The target is thioredoxin from Annandia, possibly one domain of it: MSKKNKNIINVENDNIDIILKKSNKLILLDFWASWCNPCKIQLSIIEEIYIEYYKKIEIYKINIDYNKNTVLKYNIKSIPTIFFFKCKKLLYKTNGIKNKKDLCNLINKFSEF

The starting binder is a nanobody, numbered sequentially along its chain: QVQLQESGGGLVQAGGSLRLSCAASGRTLSDYSMGWFRQAPGKEREFVAAISRSGGSTYDADSVKGRFAISRDNAKNTVYLQMNSLKPEDTAVYYCAALRHDGLATVPQFYDYWGQGTQVTVSS

Predicted complex (target, then binder):
Amino acid sequence: MSKKNKNIINVENDNIDIILKKSNKLILLDFWASWCNPCKIQLSIIEEIYIEYYKKIEIYKINIDYNKNTVLKYNIKSIPTIFFFKCKKLLYKTNGIKNKKDLCNLINKFSEF
Amino acid sequence: QVQLQESGGGLVQAGGSLRLSCAASGRTLSDYSMGWFRQAPGKEREFVAAISRSGGSTYDADSVKGRFAISRDNAKNTVYLQMNSLKPEDTAVYYCAALRHDGLATVPQFYDYWGQGTQVTVSS
């Protein structure tokens, strides 16, 4: 079985708002940084989820060092942080590592909206 | 399992302040993220603010940002909504809600337990 982690887009230059405007799908945002070891654990979980859920959800990685205006706009105070958006509306935010079971439950719940 | 009761609503002049309280019984709130929602007549329930189980993270709706502040006191098993600079469009029934998760949800369907609501009326 192959993993498709290269299909998860790193967003740079504060471009996430453009992406949010164009999409009607459920969007997961993963706020991270290269110096953040817990973020690597979260990324591994998100990659497993994406293999299973890529038809239902768009996933984007937001490196906080290259998206400083986005960090200010959403008041990101810790990483990893996960946001769920749909139709430009924030549905859910959470801080710290979230396991696969919890994230999949959230994806399934929000897919009904 | 947890029962929620809002209080502190009433009639207030535009520009005034109110502090809403949400007291819990049956279970400690320390296991719950909490939210405030409001509903004006003929409209759907609208997100106002949410707070994490510990109180370390909050999120406010754009319409109330800078004017309302959610807080909690887990020792008193109570959640608060400080409402400043009130406007007539803030008139609604305000509900507190509890979610047994660590995250902050903005969607009413996510919340497991709800209070009965308290009326806030802001006159011009």
């Amino acid at each position: 079985m192959s993993k498709k982690n290269k299909n998860i887009i790193n967003v740079e230059n504060d471009n996430i708002d453009i992406i949010l405007k164009k999409s009607n799908k459920l969007i997961l945002l993963d706020f991270w940084a290269s110096w953040c070891n817990p973020c690597k654990i979260q990324l591994s979980i998100i990659e497993e989820i994406y293999i299973e859920y890529y038809k239902k959800i768009e996933i984007y990685k937001i490196n906080i060092d290259y998206n400083k205006n986005t960090v200010l706009k959403y008041n990101i105070k810790s990483i990893p942080t996960i946001f769920f958006f749909k139709c430009k509306k924030l549905l859910y935010k959470t801080n710290g590592i979230k396991n696969k079971k919890d994230l999949c439950n959230l994806i399934n719940k929000f897919s009904e909206f | 399992q947890v029962q929620l009761q809002e209080s502190g609503g009433g009639l207030v002049q535009a520009g005034g302040s109110l502090r809403l309280s949400c007291a819990a019984s049956g279970r400690t709130l320390s296991d719950y993220s909490m939210g405030w929602f409001r509903q004006a007549p003929g409209k759907e329930r609208e997100f106002v603010a949410a707070i994490s189980r510990s109180g370390g993270s909050t999120y406010d709706a754009d319409s109330v940002k800078g004017r309302f502040a959610i807080s909690r006191d887990n020792a008193k098993n109570t959640v608060y909504l400080q409402m400043n600079s009130l406007k007539p469009e803030d008139t609604a029934v305000y509900y507190c809600a509890a979610l047994r998760h660590d995250g902050l949800a903005t969607v009413p369907q996510f919340y497991d337990y709800w209070g009965q609501g308290t009326q806030v009326t802001v006159s011009s």

All structures and outcomes here come from computer prediction rather than measurement, and real binding may differ.

Q: What happens with valine in place of Leu104, a residue in the binder's CDR3 loop that rests against target Lys93 and shares a backbone hydrogen bond with it?

A: Predicted binding is essentially unchanged, and the starting design remains the parent sequence. Valine keeps both contacts, although binder Ala105 stops touching target Tyr92. The swap is probably tolerated because a bond between backbones needs no particular side chain.

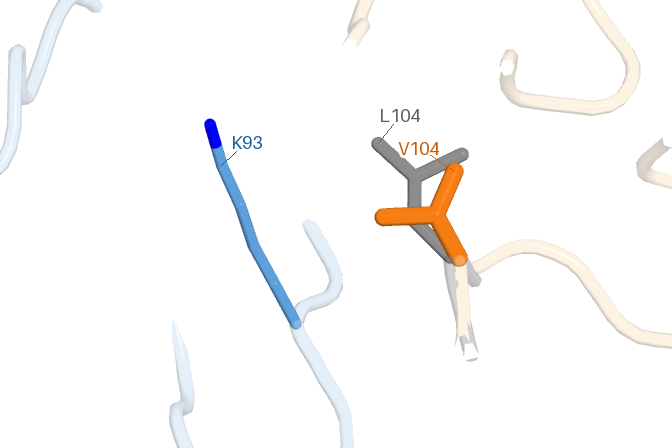
Valine (new side chain, orange) in place of Leu104 (old side chain, gray), beside target Lys93 (blue). Throughout, dashed lines are the polar contacts of just the one model drawn; only those that persist from model to model count as bonds in the text.

Q: Binder Ser57, in CDR2, only grazes target Lys93 and Asn95. What does aspartate do in its place?

A: The modelled interface improves, and this mutant becomes the parent sequence. Asp57 forms a salt bridge with Lys93. The likely gain comes from putting a negative charge within reach of the lysine's positive tip, where serine offered little.

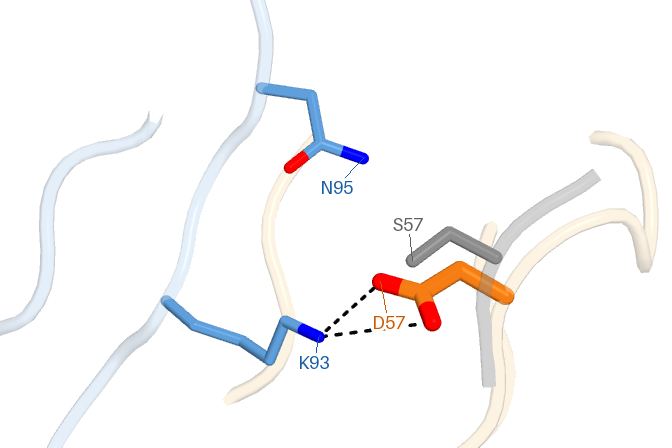
Aspartate in place of Ser57, with target Lys93 and Asn95.

Q: How does the binder fare with serine in place of Leu104, isoleucine in place of Val107 and alanine in place of Phe110? In CDR3, Leu104 lies on target Lys93, Val107 on target Leu91 and Phe113, and Phe110 against Tyr92, Leu106, Lys109 and the target's own Phe110.

A: Predicted binding is far weaker, and the swaps are dropped. No reliable bound arrangement emerges. Stripping the ring from a largely hydrophobic patch is a plausible cause, but the three effects cannot be separated.

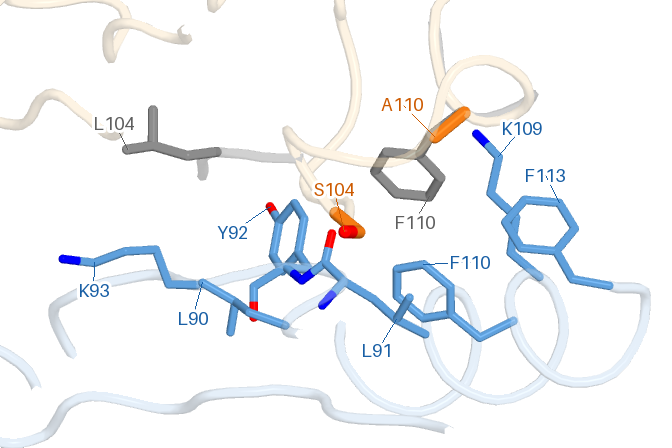
Alanine in place of Phe110 and serine in place of Leu104, overlaid on the parent's pose near target Tyr92, Lys93 and Phe110.

Q: What about arginine in place of both Tyr59 and Asp102, with asparagine in place of Thr106? Tyr59, in CDR2, touches target Leu90. In CDR3, Asp102 forms a salt bridge with target Lys98, and Thr106 hydrogen-bonds to the backbone of target Leu90 and Leu91.

A: This is predicted to be very damaging, so the parent sequence stays. The binder's placement becomes uncertain. New positive charges may be unwelcome on this lysine-rich surface, though the loss of threonine could matter as much.

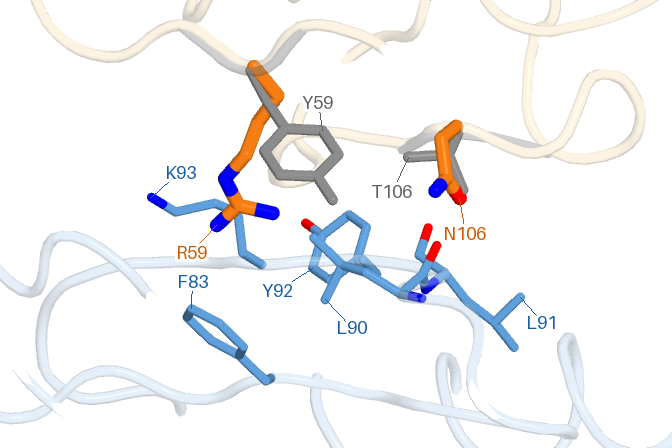
Asparagine in place of Thr106 and arginine in place of Tyr59, overlaid on the parent's pose near target Leu90, Leu91 and Lys93.

Q: The backbone of binder Gly103, in CDR3, hydrogen-bonds to target Tyr92, while Thr106 holds the strand at target Leu90 and Leu91. What follows from alanine in place of Gly103 and glutamate in place of Thr106?

A: The modelled interface deteriorates sharply, and neither swap is kept. The complex has no dependable geometry. Either swap could disturb the close fit between loop and strand, alanine by adding bulk and glutamate by replacing a short hydroxyl side chain with a long, charged one.

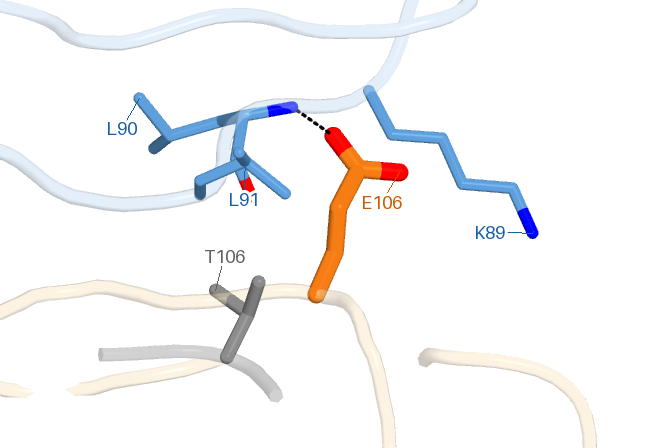
Glutamate in place of Thr106, with target Lys89, Leu90 and Leu91.

Q: What is the effect of valine alone in place of Gly103, the binder residue bonded to target Tyr92?

A: It is expected to hurt badly and is discarded. This one swap leaves the binder without a credible position on the target. Glycine has no side chain and allows unusual backbone angles, so the site probably needs its smallness, its flexibility or both.

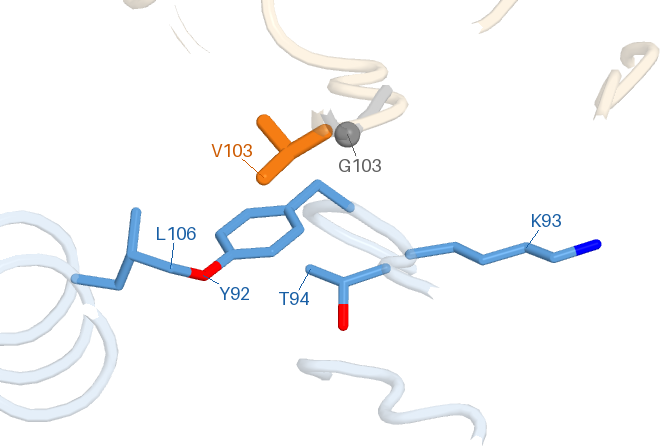
Valine in place of Gly103, among target Tyr92, Lys93, Thr94 and Leu106.

Q: And isoleucine in place of Tyr59, leucine in place of Gly103 and valine in place of Ala105? Tyr59 touches target Leu90, while Gly103 and its CDR3 neighbor Ala105 both meet target Tyr92.

A: Predicted binding is much weaker, and the parent sequence stands. No trustworthy complex forms. Losing Gly103 may be explanation enough, so little can be concluded about the other swaps.

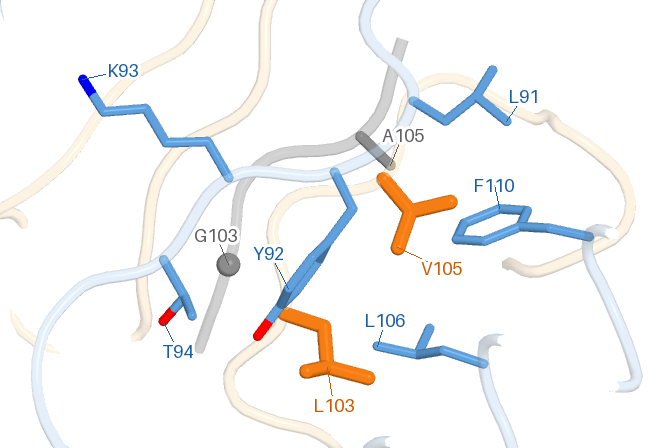
Leucine in place of Gly103 and valine in place of Ala105, near target Leu91, Tyr92 and Thr94.

Q: Binder Val107 sits against target Leu91 and Phe113. How does asparagine do in its place?

A: The swap is predicted to be damaging and is not adopted. Asn107 still reaches Phe113 but loses Leu91. Its polar amide probably suits these oily neighbors less well than valine's methyl groups do.

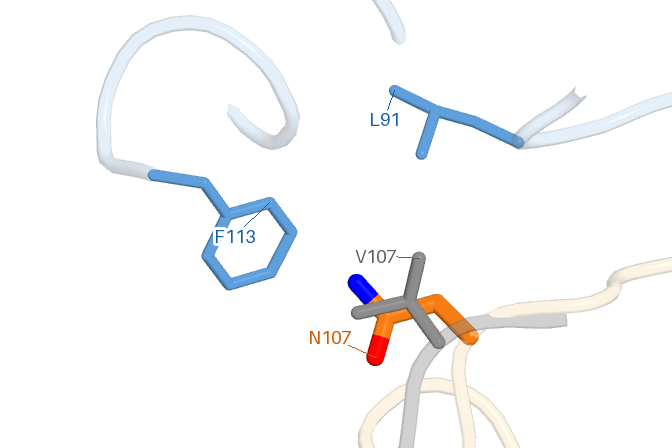
Asparagine in place of Val107, with target Leu91 and Phe113.

Q: What comes of arginine in place of Gly56, glutamate in place of Leu104 and phenylalanine in place of Val107? Gly56, in CDR2, has no lasting target contact, whereas Leu104 meets target Lys93 and Val107 meets target Leu91 and Phe113.

A: The modelled interface deteriorates severely, and all three are set aside. With no settled binding position, contacts cannot identify the cause. Phenylalanine might be too large for valine's space, but either new charge could also be responsible.

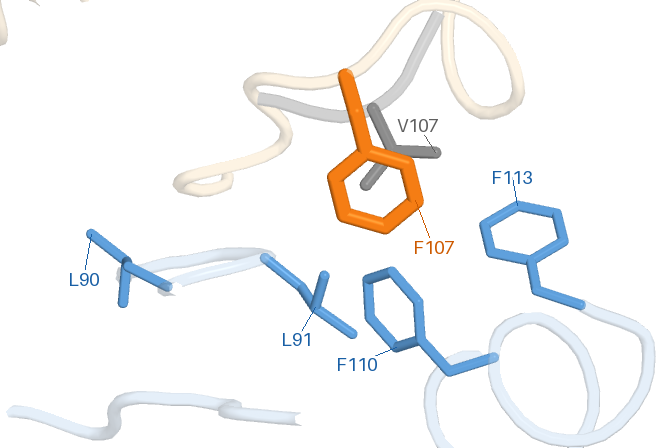
Phenylalanine in place of Val107, overlaid on the parent's pose near target Leu91, Phe110 and Phe113.

Q: Suppose the binder has aspartate in place of Gly56 and glutamate in place of both Leu99, in CDR3, and Asp102. The first two make no regular target contact, and Asp102 pairs with target Lys98. What is the result?

A: Predicted binding is weaker, so the parent sequence is retained. Glu102 preserves the salt bridge and the other two still make no regular contact, which leaves the decline unexplained. Extra negative charge is evidently no automatic benefit near these lysines.

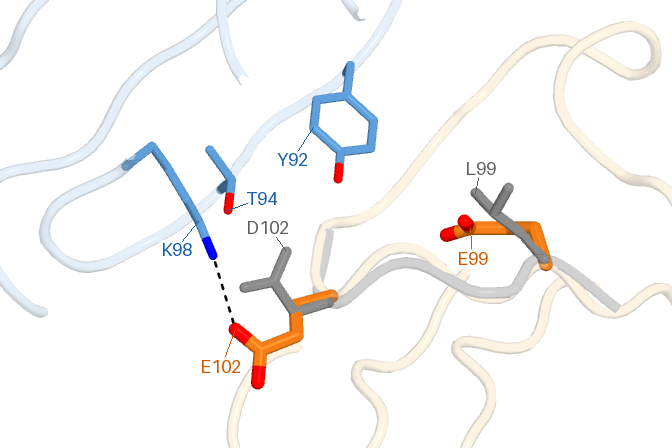
Glutamate in place of Asp102 and Leu99, with target Tyr92, Thr94 and Lys98.

Q: What about tyrosine in place of Asp102, the partner of target Lys98, together with isoleucine in place of Thr106, which bonds to the backbone of target Leu90 and Leu91?

A: The pair is expected to hurt greatly and goes no further. The binder finds no convincing placement. Tyrosine cannot make a salt bridge and isoleucine has no hydroxyl to offer the strand, and either loss may contribute.

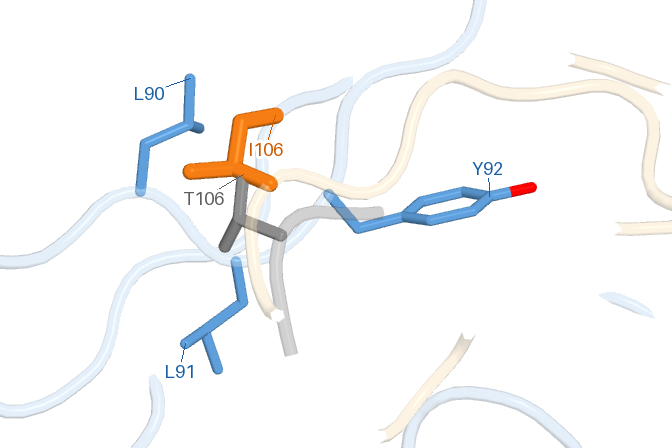
Isoleucine in place of Thr106, beside target Leu90, Leu91 and Tyr92.

Q: Binder Tyr59 leans on target Leu90, and Asp102 pairs with target Lys98. How does a mutant fare with phenylalanine in place of Tyr59 and leucine in place of Asp102?

A: The modelled interface deteriorates, and the parent sequence is unchanged. Phe59 touches both Leu90 and target Lys93, and binder Asp57 gains a hydrogen bond to target Asn95, but Leu102 only brushes Lys98. The lost charge pair is the likelier cost, although neither swap is tested alone.

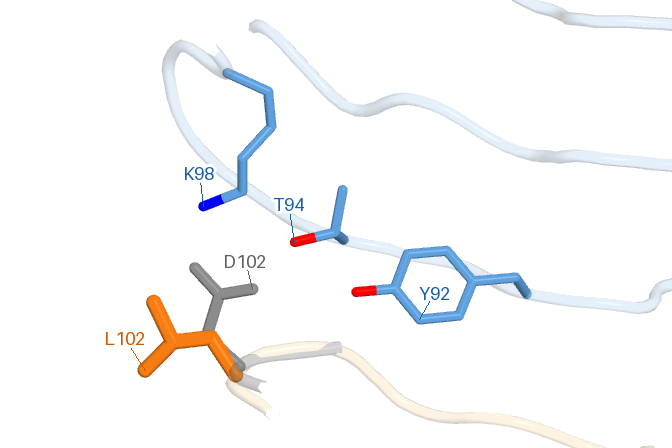
Leucine in place of Asp102, with target Tyr92, Thr94 and Lys98.

Q: What happens with asparagine in place of Ser52 and methionine in place of both Leu104 and Phe110? Ser52, in CDR2, has no stable target contact, Leu104 lies on target Lys93, and Phe110 covers target Tyr92, Leu106, Lys109 and Phe110.

A: Predicted binding is stronger, and all three swaps enter the parent sequence. Asn52 also lacks stable contact, Met104 does what leucine did, and Met110 keeps the patch except for Leu106. The backbone of binder Asp102 gains a hydrogen bond to target Thr94. Flexible methionine may let the loop settle more closely, but no single swap can take the credit.

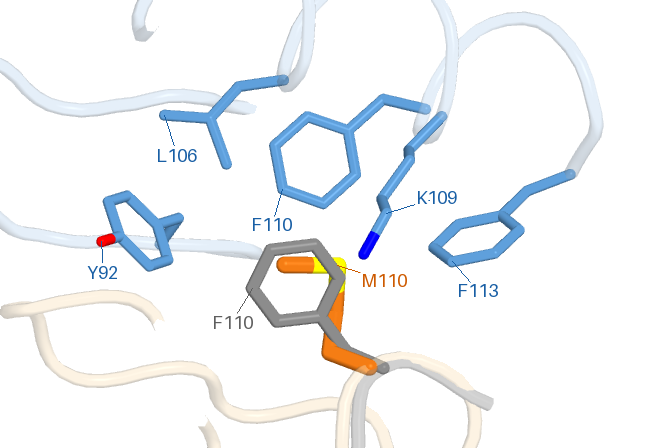
Methionine in place of binder Phe110, against target Tyr92, Leu106, Lys109 and Phe110.

Q: In this parent sequence, what does leucine do in place of Gly103, whose backbone still bonds to target Tyr92?

A: It is predicted to be highly damaging, and glycine stays. The binder loses any well-defined position. As with valine, this single swap suggests that the loop cannot accommodate a bulky side chain here.

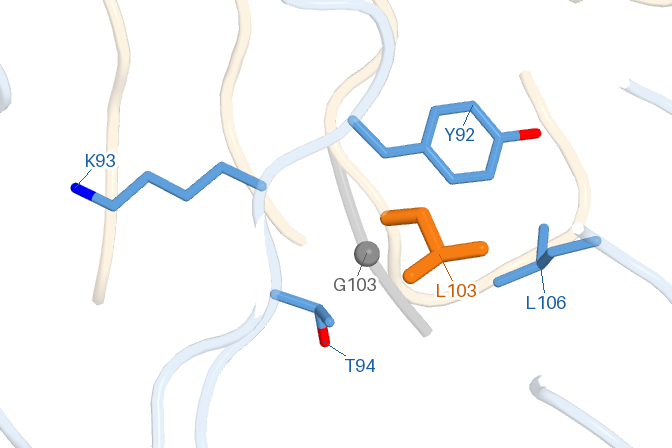
Leucine in place of Gly103, among target Tyr92, Lys93, Thr94 and Leu106.

Q: Binder Met104 rests on target Lys93 and bonds to its backbone. What if leucine returns in place of Met104?

A: The swap is predicted to be tolerated, with no clear gain or loss, and the parent sequence keeps methionine. Both Lys93 contacts persist, while binder Gly56 gains a backbone hydrogen bond to target Lys77 and Met110 reaches target Leu106. The earlier gain therefore probably owes more to Asn52, Met110 or both than to Met104.

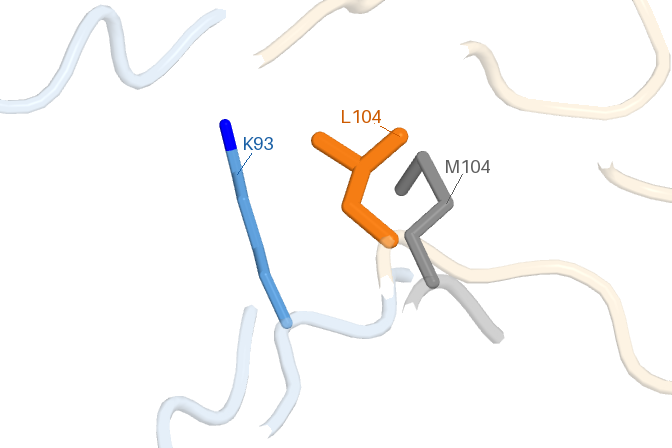
Leucine in place of Met104, beside target Lys93.

Q: What follows from glycine in place of Ala105, valine in place of Thr106 and glutamate in place of Val107? These binder residues contact, in order, target Tyr92, the Leu90 and Leu91 stretch of strand, and Phe113.

A: Predicted binding is far weaker, and the mutant is dropped. Gly105 hardly meets the target. Val106 keeps the backbone bond with Leu91 but loses the hydrogen bond to Leu90, Glu107 leaves Phe113 for target Leu91 and Lys89, and binder Met110 loses target Lys109.

Salt bridges form from binder Glu107, Asp102 and Asp112 to target Lys89, Lys98 and Lys109, respectively. These apparently cannot make up for the lost packing and hydrogen bonding.

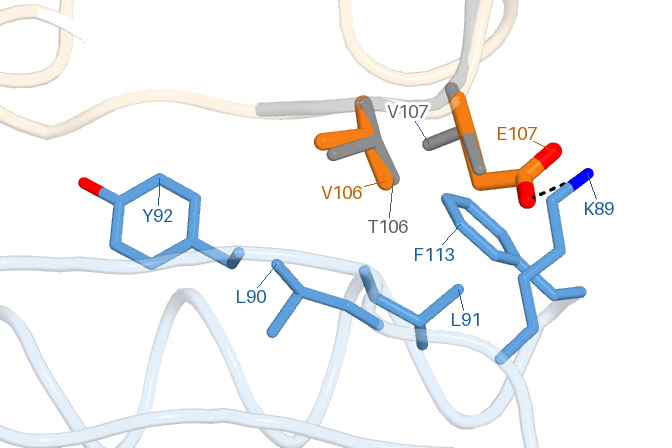
Valine in place of Thr106 and glutamate in place of Val107, with target Lys89, Leu90, Leu91 and Phe113.

Q: In CDR3, binder Leu99 just skims target Tyr92, and Pro108 has no consistent contact. What is the effect of glycine in place of Leu99 and arginine in place of Pro108?

A: The pair is predicted to be advantageous and joins the parent sequence. Neither new residue holds the target itself. Instead, binder His101 and the backbone of Asp102 gain hydrogen bonds to Tyr92, and binder Gln109 gains a backbone hydrogen bond to target Lys109. Removing a bulky leucine and a rigid proline may let the loop adjust, though their separate roles are unknown.

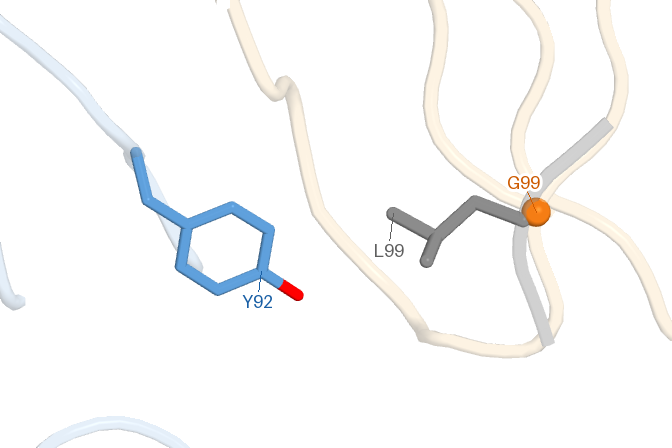
Glycine in place of Leu99, near target Tyr92.

Q: Binder Met110 lies against target Tyr92, Leu106, Lys109 and Phe110. How does serine fare in its place?

A: The modelled interface deteriorates drastically, so methionine remains. Ser110 makes only glancing contact with Lys109 and Phe110. Binder Asp102 gains a backbone hydrogen bond to target Lys98, but the Asp57 salt bridge and the His101 hydrogen bond disappear. A large hydrophobic side chain here seems to steady distant parts of the interface too.

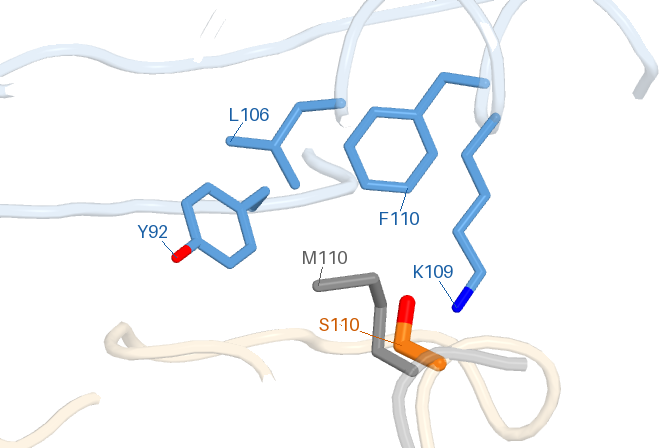
Serine in place of Met110, with target Tyr92, Leu106, Lys109 and Phe110.

The best design overall carries Asn52, Asp57, Gly99, Met104, Arg108 and Met110. It has a confidently modelled interface and much stronger predicted binding than the starting design: QVQLQESGGGLVQAGGSLRLSCAASGRTLSDYSMGWFRQAPGKEREFVAAINRSGGDTYDADSVKGRFAISRDNAKNTVYLQMNSLKPEDTAVYYCAAGRHDGMATVRQMYDYWGQGTQVTVSS

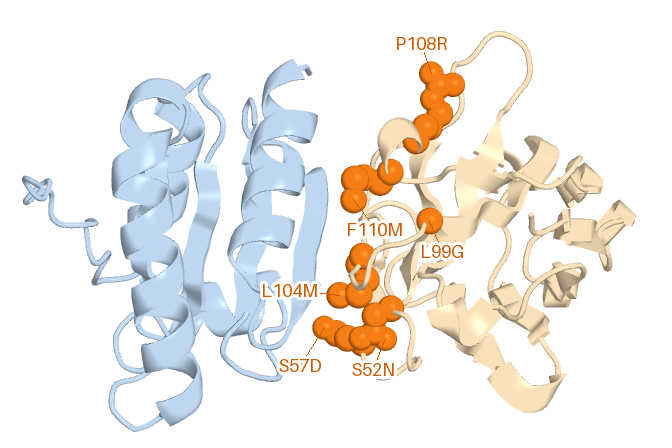
The whole final complex, with the target pale blue, the binder pale orange and side chains that differ from the start as orange spheres.

The predictions favor a binder whose CDR3 runs closely along the target strand from Leu90 to Thr94, hydrogen-bonding to its backbone and surrounding Tyr92. On the binder, that means glycine at 103 and probably threonine at 106, although threonine is only ever replaced alongside other swaps. Position 104 bonds through its backbone and accepts leucine, valine or methionine. His101, Asp102 and Ala105 add contacts with target Tyr92, and loop residues that do not touch the target can still matter.

They also favor a large hydrophobic side chain, methionine or phenylalanine, at binder position 110, against target Tyr92 and the helix bearing Leu106, Lys109 and Phe110. Binder position 107 suits a compact nonpolar residue such as valine beside target Phe113. In CDR2, aspartate at 57 pairs with target Lys93 and bonds to Asn95, while Tyr59 covers target Leu90.

The swaps to avoid, by these predictions, are added bulk at 103, a small side chain at 110, a polar one at 107, and any that trade the close fit along the strand for more salt bridges.